Side chain substitutions in a minibinder against a RelE/ParE family toxin

Our target was a bacterial RelE/ParE family toxin from a type II toxin-antitoxin system: MRFERTDTFKADWERLSDPEREMCRTSIKALHAAAERIVADPGQAWPSNLRVKKVASAPRVWEMTWSFSGPDGRATFEWVEIDGASGIRWRRIGGNRVFRQP

We began with this minibinder of 93 residues: QNSKNLSIEEKYDRAERLIKKLSKGGEKGSDEVDEVLSDFVTDPARMNRMIDILEKAVKSGDGKLFLEKMKEFMEKKGDTDTVKELDAILKAN

The two are predicted to dock like this:
């Protein structure tokens, strides 16, 4: 899956601890694999364990939530074209908090 | 029919031409809308770009009829979230 990251996402990422980043990488990898399946078969839904939903206050922005043995992590993304193909633009990432700008 | 052989950029160009054709008095071409939309609505990234193209066209005075046809198409598919987004564009313009 093609992807890109906003400058805000990069800044959010740098505020995470190393264990938090590892949990995020696992969830991001799962999201990308699911996104590839959705592009290949439009009838497929997001896996329920990623808890993907639309952000009510921001059209086209999606939120993924994950947990392990600690507080939930959250990330926001949107679908974009990258070099003529479907891709994911990561917007925000963080711990269990509401983003002011999703 | 020949849309299956078009590049993605040529498909967007075809859509933009149809938007203008419909705005010019255009019951001619309204039967093409569903065919043109079928190239985009199964891919969420392409759908997002198509809605952006339509929003710009509506702000320029060209896109209302095409957008209304897209709304009907998405209603038939049961995509209520997209219908709400298209309605918001119509109401704002």
């Amino acid at each position: 899956m093609r992807f890109e990251r906003t400058d805000t996402f990069k800044a959010d990422w740098e505020r995470l601890s190393d264990p938090e980043r590892e949990m995020c990488r696992t969830s991001i990898k799962a999201l990308h694999a699911a996104a590839e399946r959705i592009v290949a078969d439009p009838g497929q839904a997001w896996p329920s364990n990623l808890r993907v939903k639309k952000v009510a206050s921001a059209p086209r922005v999606w939120e993924m939530t994950w947990s392990f043995s600690g507080p939930d992590g959250r990330a926001t993304f949107e679908w974009v074209e990258i070099d003529g193909a479907s891709g994911i633009r990561w917007r925000r990432i963080g711990g269990n908090r509401v983003f002011r700008q999703p | 029919q020949n849309s299956k052989n078009l590049s993605i950029e040529e498909k967007y160009d075809r859509a933009e031409r149809l938007i203008k054709k419909l705005s010019k008095g255009g019951e001619k071409g309204s039967d093409e809308v569903d065919e043109v939309l079928s190239d985009f609505v199964t891919d969420p990234a392409r759908m997002n770009r198509m809605i952006d193209i339509l929003e710009k066209a509506v702000k320029s005075g060209d896109g209302k009829l095409f957008l209304e046809k897209m709304k009907e198409f998405m209603e038939k598919k049961g995509d209520t979230d997209t219908v709400k987004e298209l309605d918001a564009i119509l109401k704002a313009n």

Every structure and effect described here was predicted, and none came from a binding measurement.

Let us look at the site. The target presented Trp79, Val80, Glu81, Ala85 and Ser86 on strands, Val39 on a helix, and Asp41, Pro42, Gly43, Lys54, Arg60 and Gly84 in loops. The binder faced them with helix 3, the loop before it, and parts of helices 1 and 5. Each design was made from, and compared with, the best one so far, which I will call the reference.

The first design carried D43F/T80K. The binder's loop residue Asp43 had hydrogen-bonded to target Ser86, while Thr80, in helix 5, had no lasting contact. The modelled interface improved greatly, and this became the reference. The binder shifted, leaving Phe43 just brushing target Glu81, Gly84, Ala85 and Ser86. Binder Tyr12 left target Glu81, but Arg46 gained a salt bridge to it, and binder Lys77 and Asp79 reached target Gly43 and Pro42, respectively. Lys80 made no lasting contact, so we might suspect the phenylalanine, though this design alone could not separate the two.

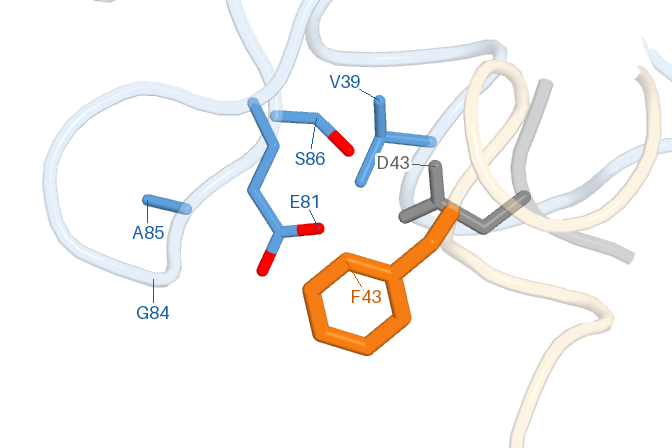
D43F beside target Val39, Glu81, Gly84, Ala85 and Ser86, with the old side chain gray, the new one orange and target residues blue. Throughout, dashed lines are the polar contacts of just the one model drawn; only those that persist from model to model count as bonds in the text.

Next came A45M/G78R. Ala45, in the binder's helix 3, had rested against target Trp79 and Val80, and the loop residue Gly78 had grazed target Pro42 and Gly43. The predicted effect was strongly negative. Met45 lay against target Val80 and Glu81, away from Trp79, while Arg78 touched as lightly as the glycine had. Perhaps methionine was too long for the alanine's place, although losing a flexible glycine could also have mattered.

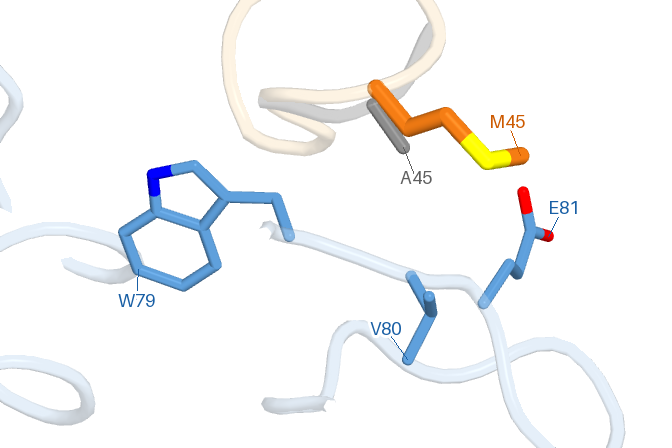
A45M with target Trp79, Val80 and Glu81.

A45I/E85F changed the same alanine along with Glu85, in binder helix 5, which had formed salt bridges with target Lys54 and Arg60. The pair was predicted to be very harmful. The binder could no longer be placed reliably, so there were no new contacts to read. Crowding at position 45 and loss of charge at 85 were both plausible causes.

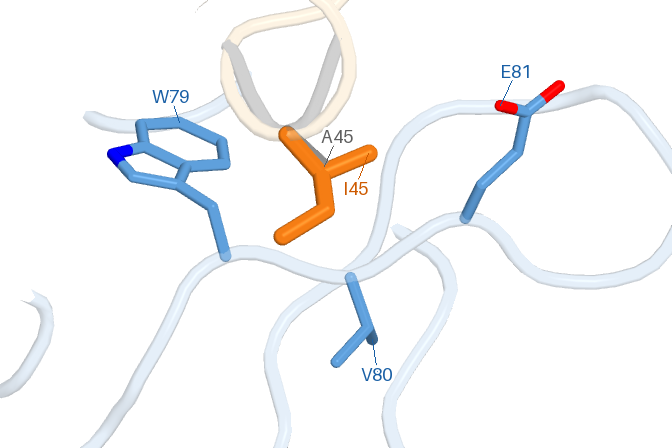
A45I laid onto the reference pose, with target Trp79, Val80 and Glu81.

A45G simply removed the methyl group that had touched target Trp79 and Val80. This was expected to reduce affinity sharply. The glycine backbone hydrogen-bonded to target Ser86, but the binder moved and lost contacts with target Pro42, Gly43 and Lys54. Alanine probably offered just enough bulk to fit against the strand, and it also supports a helix better than glycine does.

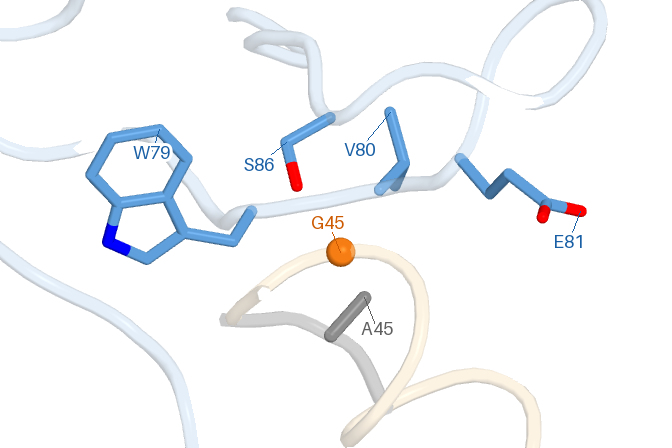
A45G with target Trp79, Val80, Glu81 and Ser86.

Now consider F40L. Phe40, in the binder's helix 2, had no stable contact with the target. The substitution was predicted to be helpful, and it joined D43F/T80K in the reference. Leu40 made no stable contact either, but nearby Phe43 now settled against target Glu81, Gly84 and Ala85, while binder Asn48 lost a backbone hydrogen bond to target Arg60. The benefit was presumably indirect, with a smaller side chain letting the following loop sit closer.

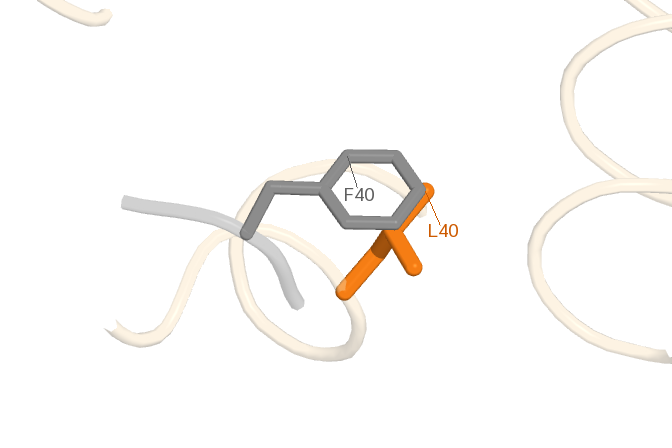
F40L in the binder, with no target residue near enough to be drawn.

On that reference, E85L replaced the binder glutamate that paired with target Lys54 and Arg60. The modelled interface deteriorated badly. Leucine leaned on Arg60, but both salt bridges were gone, and the binder's Lys77 and Asp79 left target Pro42. A salt bridge from binder Asp81 to target Lys54 did not make up the difference. This basic patch seemed to need a negative charge at position 85.

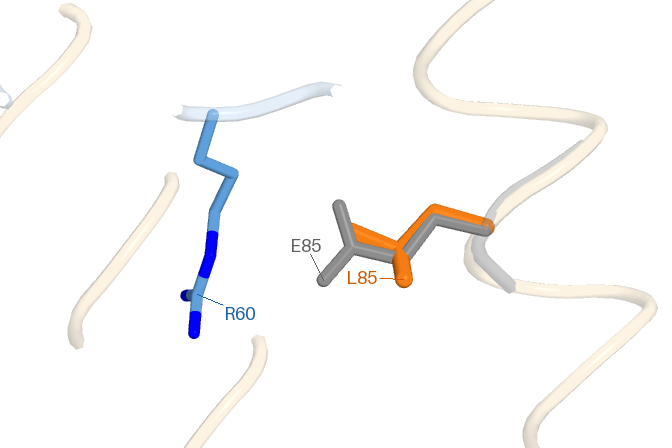
E85L with target Arg60, the old binder laid onto the new pose.

R46Y/E85Y changed that glutamate together with Arg46, in binder helix 3, which had formed a salt bridge with target Glu81 and a hydrogen bond to the backbone of target Gly84. The predicted effect was negative, and large. Tyr46 kept the hydrogen bond and lay against Glu81, while Tyr85 met target Pro59 and Arg60. The binder shifted, and its Phe43 lost much of its earlier packing. Aromatic contact apparently could not replace the charge pairs, though we cannot divide the cost between the two positions.

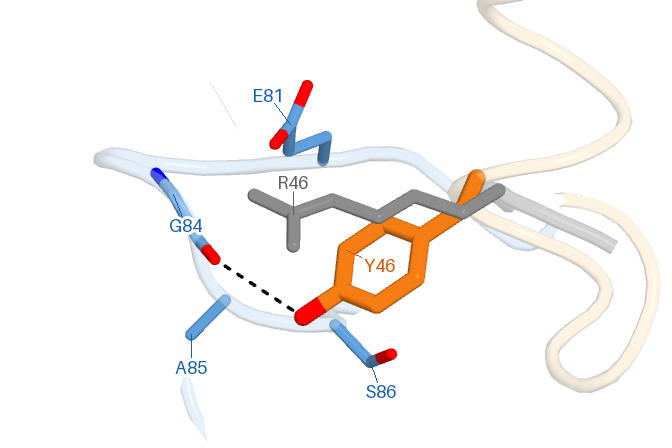
R46Y with target Glu81, Gly84, Ala85 and Ser86.

F43S/E85M again replaced the binder's Glu85, this time with Phe43, whose ring had covered target Glu81, Gly84, Ala85 and Ser86. Together they were expected to reduce affinity greatly. In a shifted pose, Ser43 scarcely reached target Ser86, and Met85 lay against target Pro59 and Arg60 without salt bridges. The missing ring and the missing charge may both have contributed.

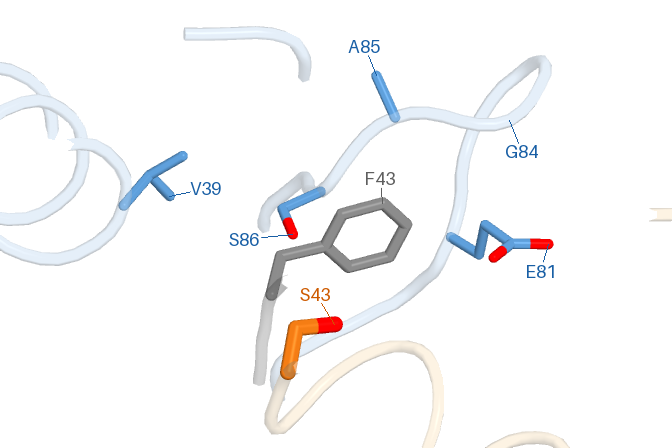
F43S from the paired substitution, with target Val39, Glu81, Gly84, Ala85 and Ser86.

P44F took us to the start of binder helix 3, where proline had sat against target Trp79. It was predicted to be highly harmful, and no trustworthy placement emerged. A phenylalanine may have been too large here, or the proline's rigidity may have been needed to start the helix.

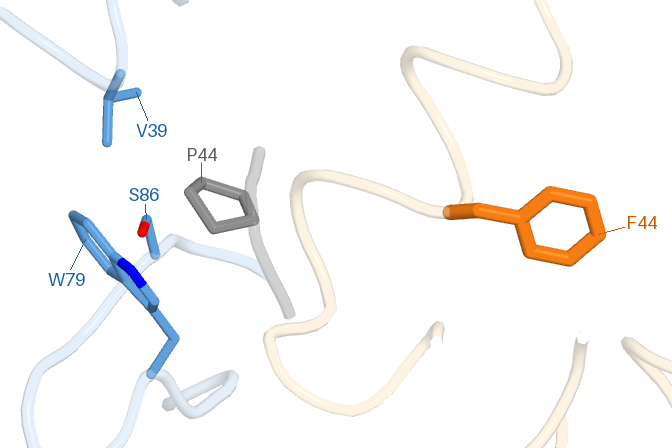
P44F laid onto the reference pose, with target Val39, Trp79 and Ser86.

Further along that helix came I51L, at a binder residue that had only skimmed target Arg60. The predicted effect was strongly negative, and the binder's position became uncertain. So faint a contact did not explain so large an effect.

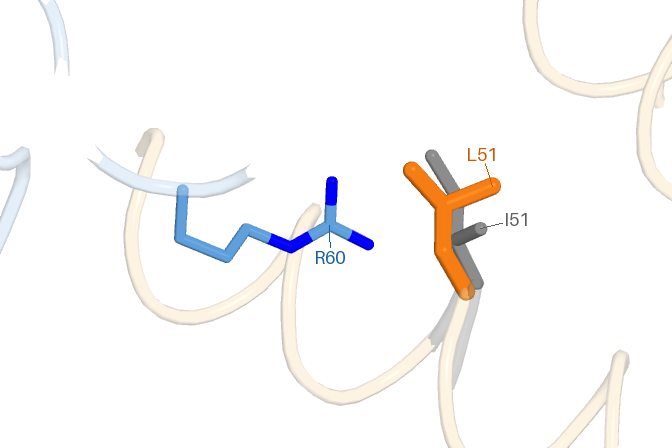
I51L laid onto the reference pose, with target Arg60.

I51V shortened the same isoleucine, at the edge of target Arg60, by one carbon. This was predicted to be harmless but brought no clear gain, so the reference kept Ile51. Valine touched Arg60 just as lightly. Unlike leucine, it shares isoleucine's branch at the beta carbon, a shape that may have suited the binder's own packing.

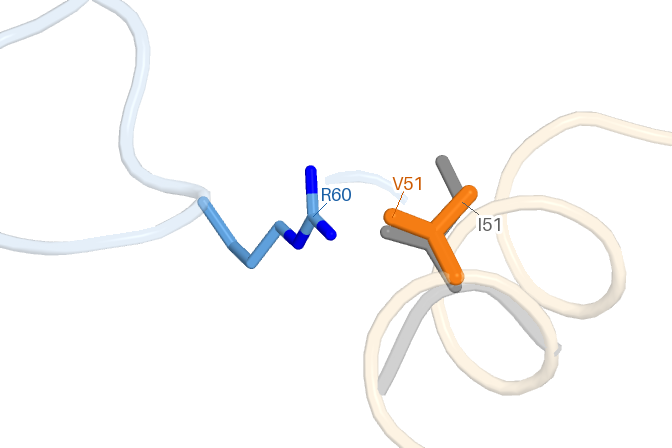
I51V with target Arg60.

I51Q/D79F altered that position along with the binder's loop residue Asp79, which had rested on target Pro42. Here the modelled interface deteriorated markedly. Gln51 still grazed target Arg60 and Phe79 still met Pro42, but binder Glu85 lost its bridge to Arg60, and binder Lys77 came off Pro42. Either substitution might have disturbed its neighbours.

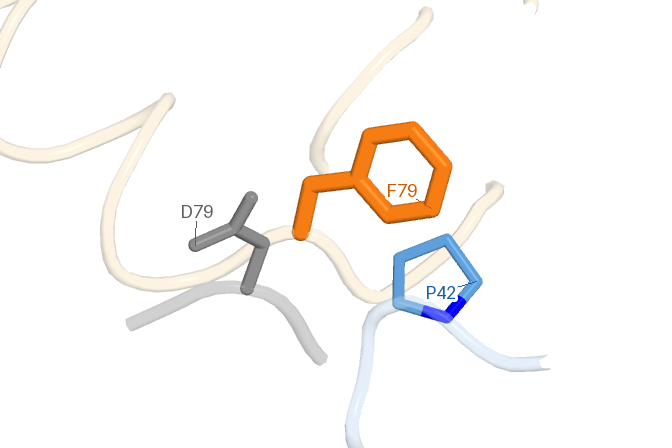
D79F with target Pro42.

In D52N/D79E, the same loop aspartate changed together with Asp52, in binder helix 3, a salt-bridge partner of target Arg60. The combination was expected to reduce affinity substantially. Asn52 offered Arg60 only a hydrogen bond, and Glu79 had no lasting contact. The binder shifted, and new contacts, including a bridge from its Arg49 to target Glu81, did not compensate. Neutralizing position 52 was a likely cost, but the longer side chain at 79 may have shared the blame.

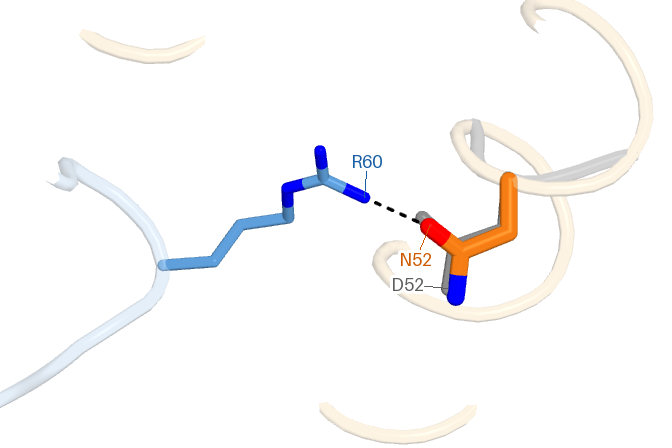
D52N with target Arg60, the old binder laid onto the new pose.

Then came F43S alone, removing the binder's ring from target Glu81, Gly84, Ala85 and Ser86. It was predicted to be very harmful. Serine hardly touched Ser86, and the binder moved, regaining its Tyr12 hydrogen bond to target Glu81 while losing contacts with target Pro42 and Lys54. Since Lys80 was still present, this supported the idea that the large hydrophobic ring held the binder in position.

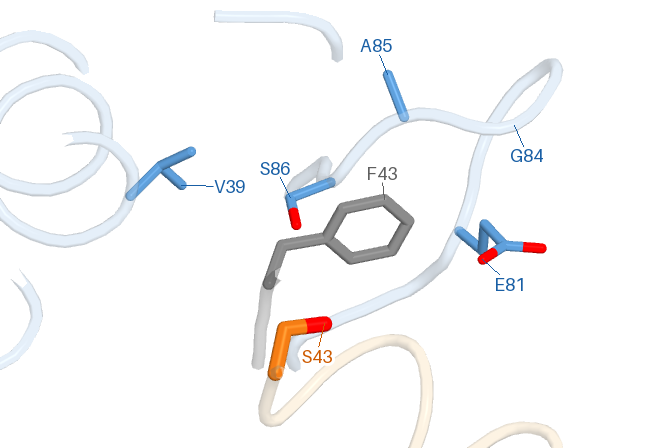
F43S alone, with target Val39, Glu81, Gly84, Ala85 and Ser86.

R46N replaced the binder arginine that had engaged both target Glu81 and the backbone of Gly84. The modelled interface deteriorated severely. Asn46 made just a hydrogen bond to Glu81, the pose changed, and binder Phe43 lost much of its packing, as it had in the design containing Tyr46. Arginine's charge and reach probably helped keep that ring seated.

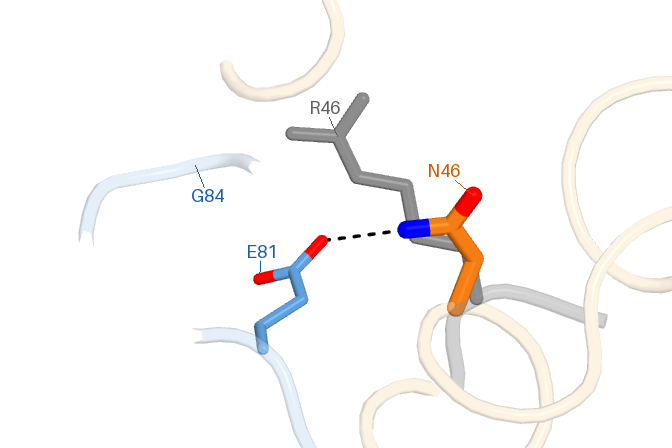
R46N with target Glu81 and Gly84.

K77L changed a lysine in binder helix 4 that had lain against target Pro42. Its predicted effect was heavily negative. No dependable model of the complex resulted, so contacts could not tell us why, though the position may have needed lysine's long, flexible chain or its charge.

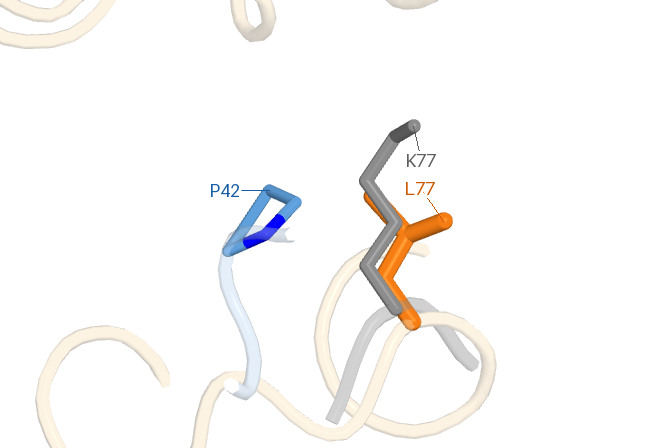
K77L laid onto the reference pose, with target Pro42.

The best design overall was therefore F40L/D43F/T80K, with a modelled interface greatly improved over the start: QNSKNLSIEEKYDRAERLIKKLSKGGEKGSDEVDEVLSDLVTFPARMNRMIDILEKAVKSGDGKLFLEKMKEFMEKKGDKDTVKELDAILKAN

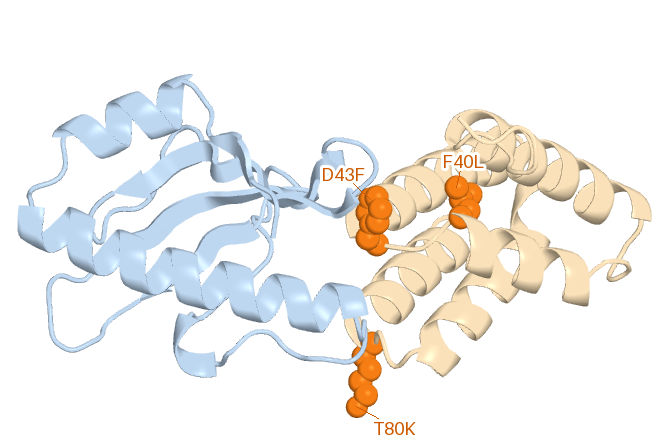
The final complex, with the target pale blue, the binder pale orange and the side chains changed by F40L/D43F/T80K as orange spheres.

So what did this target want from a binder? Along its strands, the predictions favored phenylalanine at binder position 43, lying over target Glu81 and Gly84 to Ser86, with arginine at 46 pairing with that glutamate. Between them they favored the compact binder residues Pro44 and Ala45 against target Trp79, and behind them leucine over phenylalanine at 40. Opposite target Lys54 and Arg60, they favored acidic side chains, clearly at binder position 85 and more tentatively at 52. Binder Asn48 also lay against Arg60 but was never varied. At target Pro42, they favored keeping binder Lys77 and, less certainly, Asp79, while position 51 did best with isoleucine or valine.

The predictions argued against trading salt bridges for neutral or hydrophobic contacts, putting a small polar residue at binder position 43, adding bulk at 44, or using glycine at 45. Larger residues at 45 also fared poorly, though only ever alongside another substitution. Finally, leucine was to be avoided at 77 and at 51, even though it looked like a conservative replacement for that isoleucine.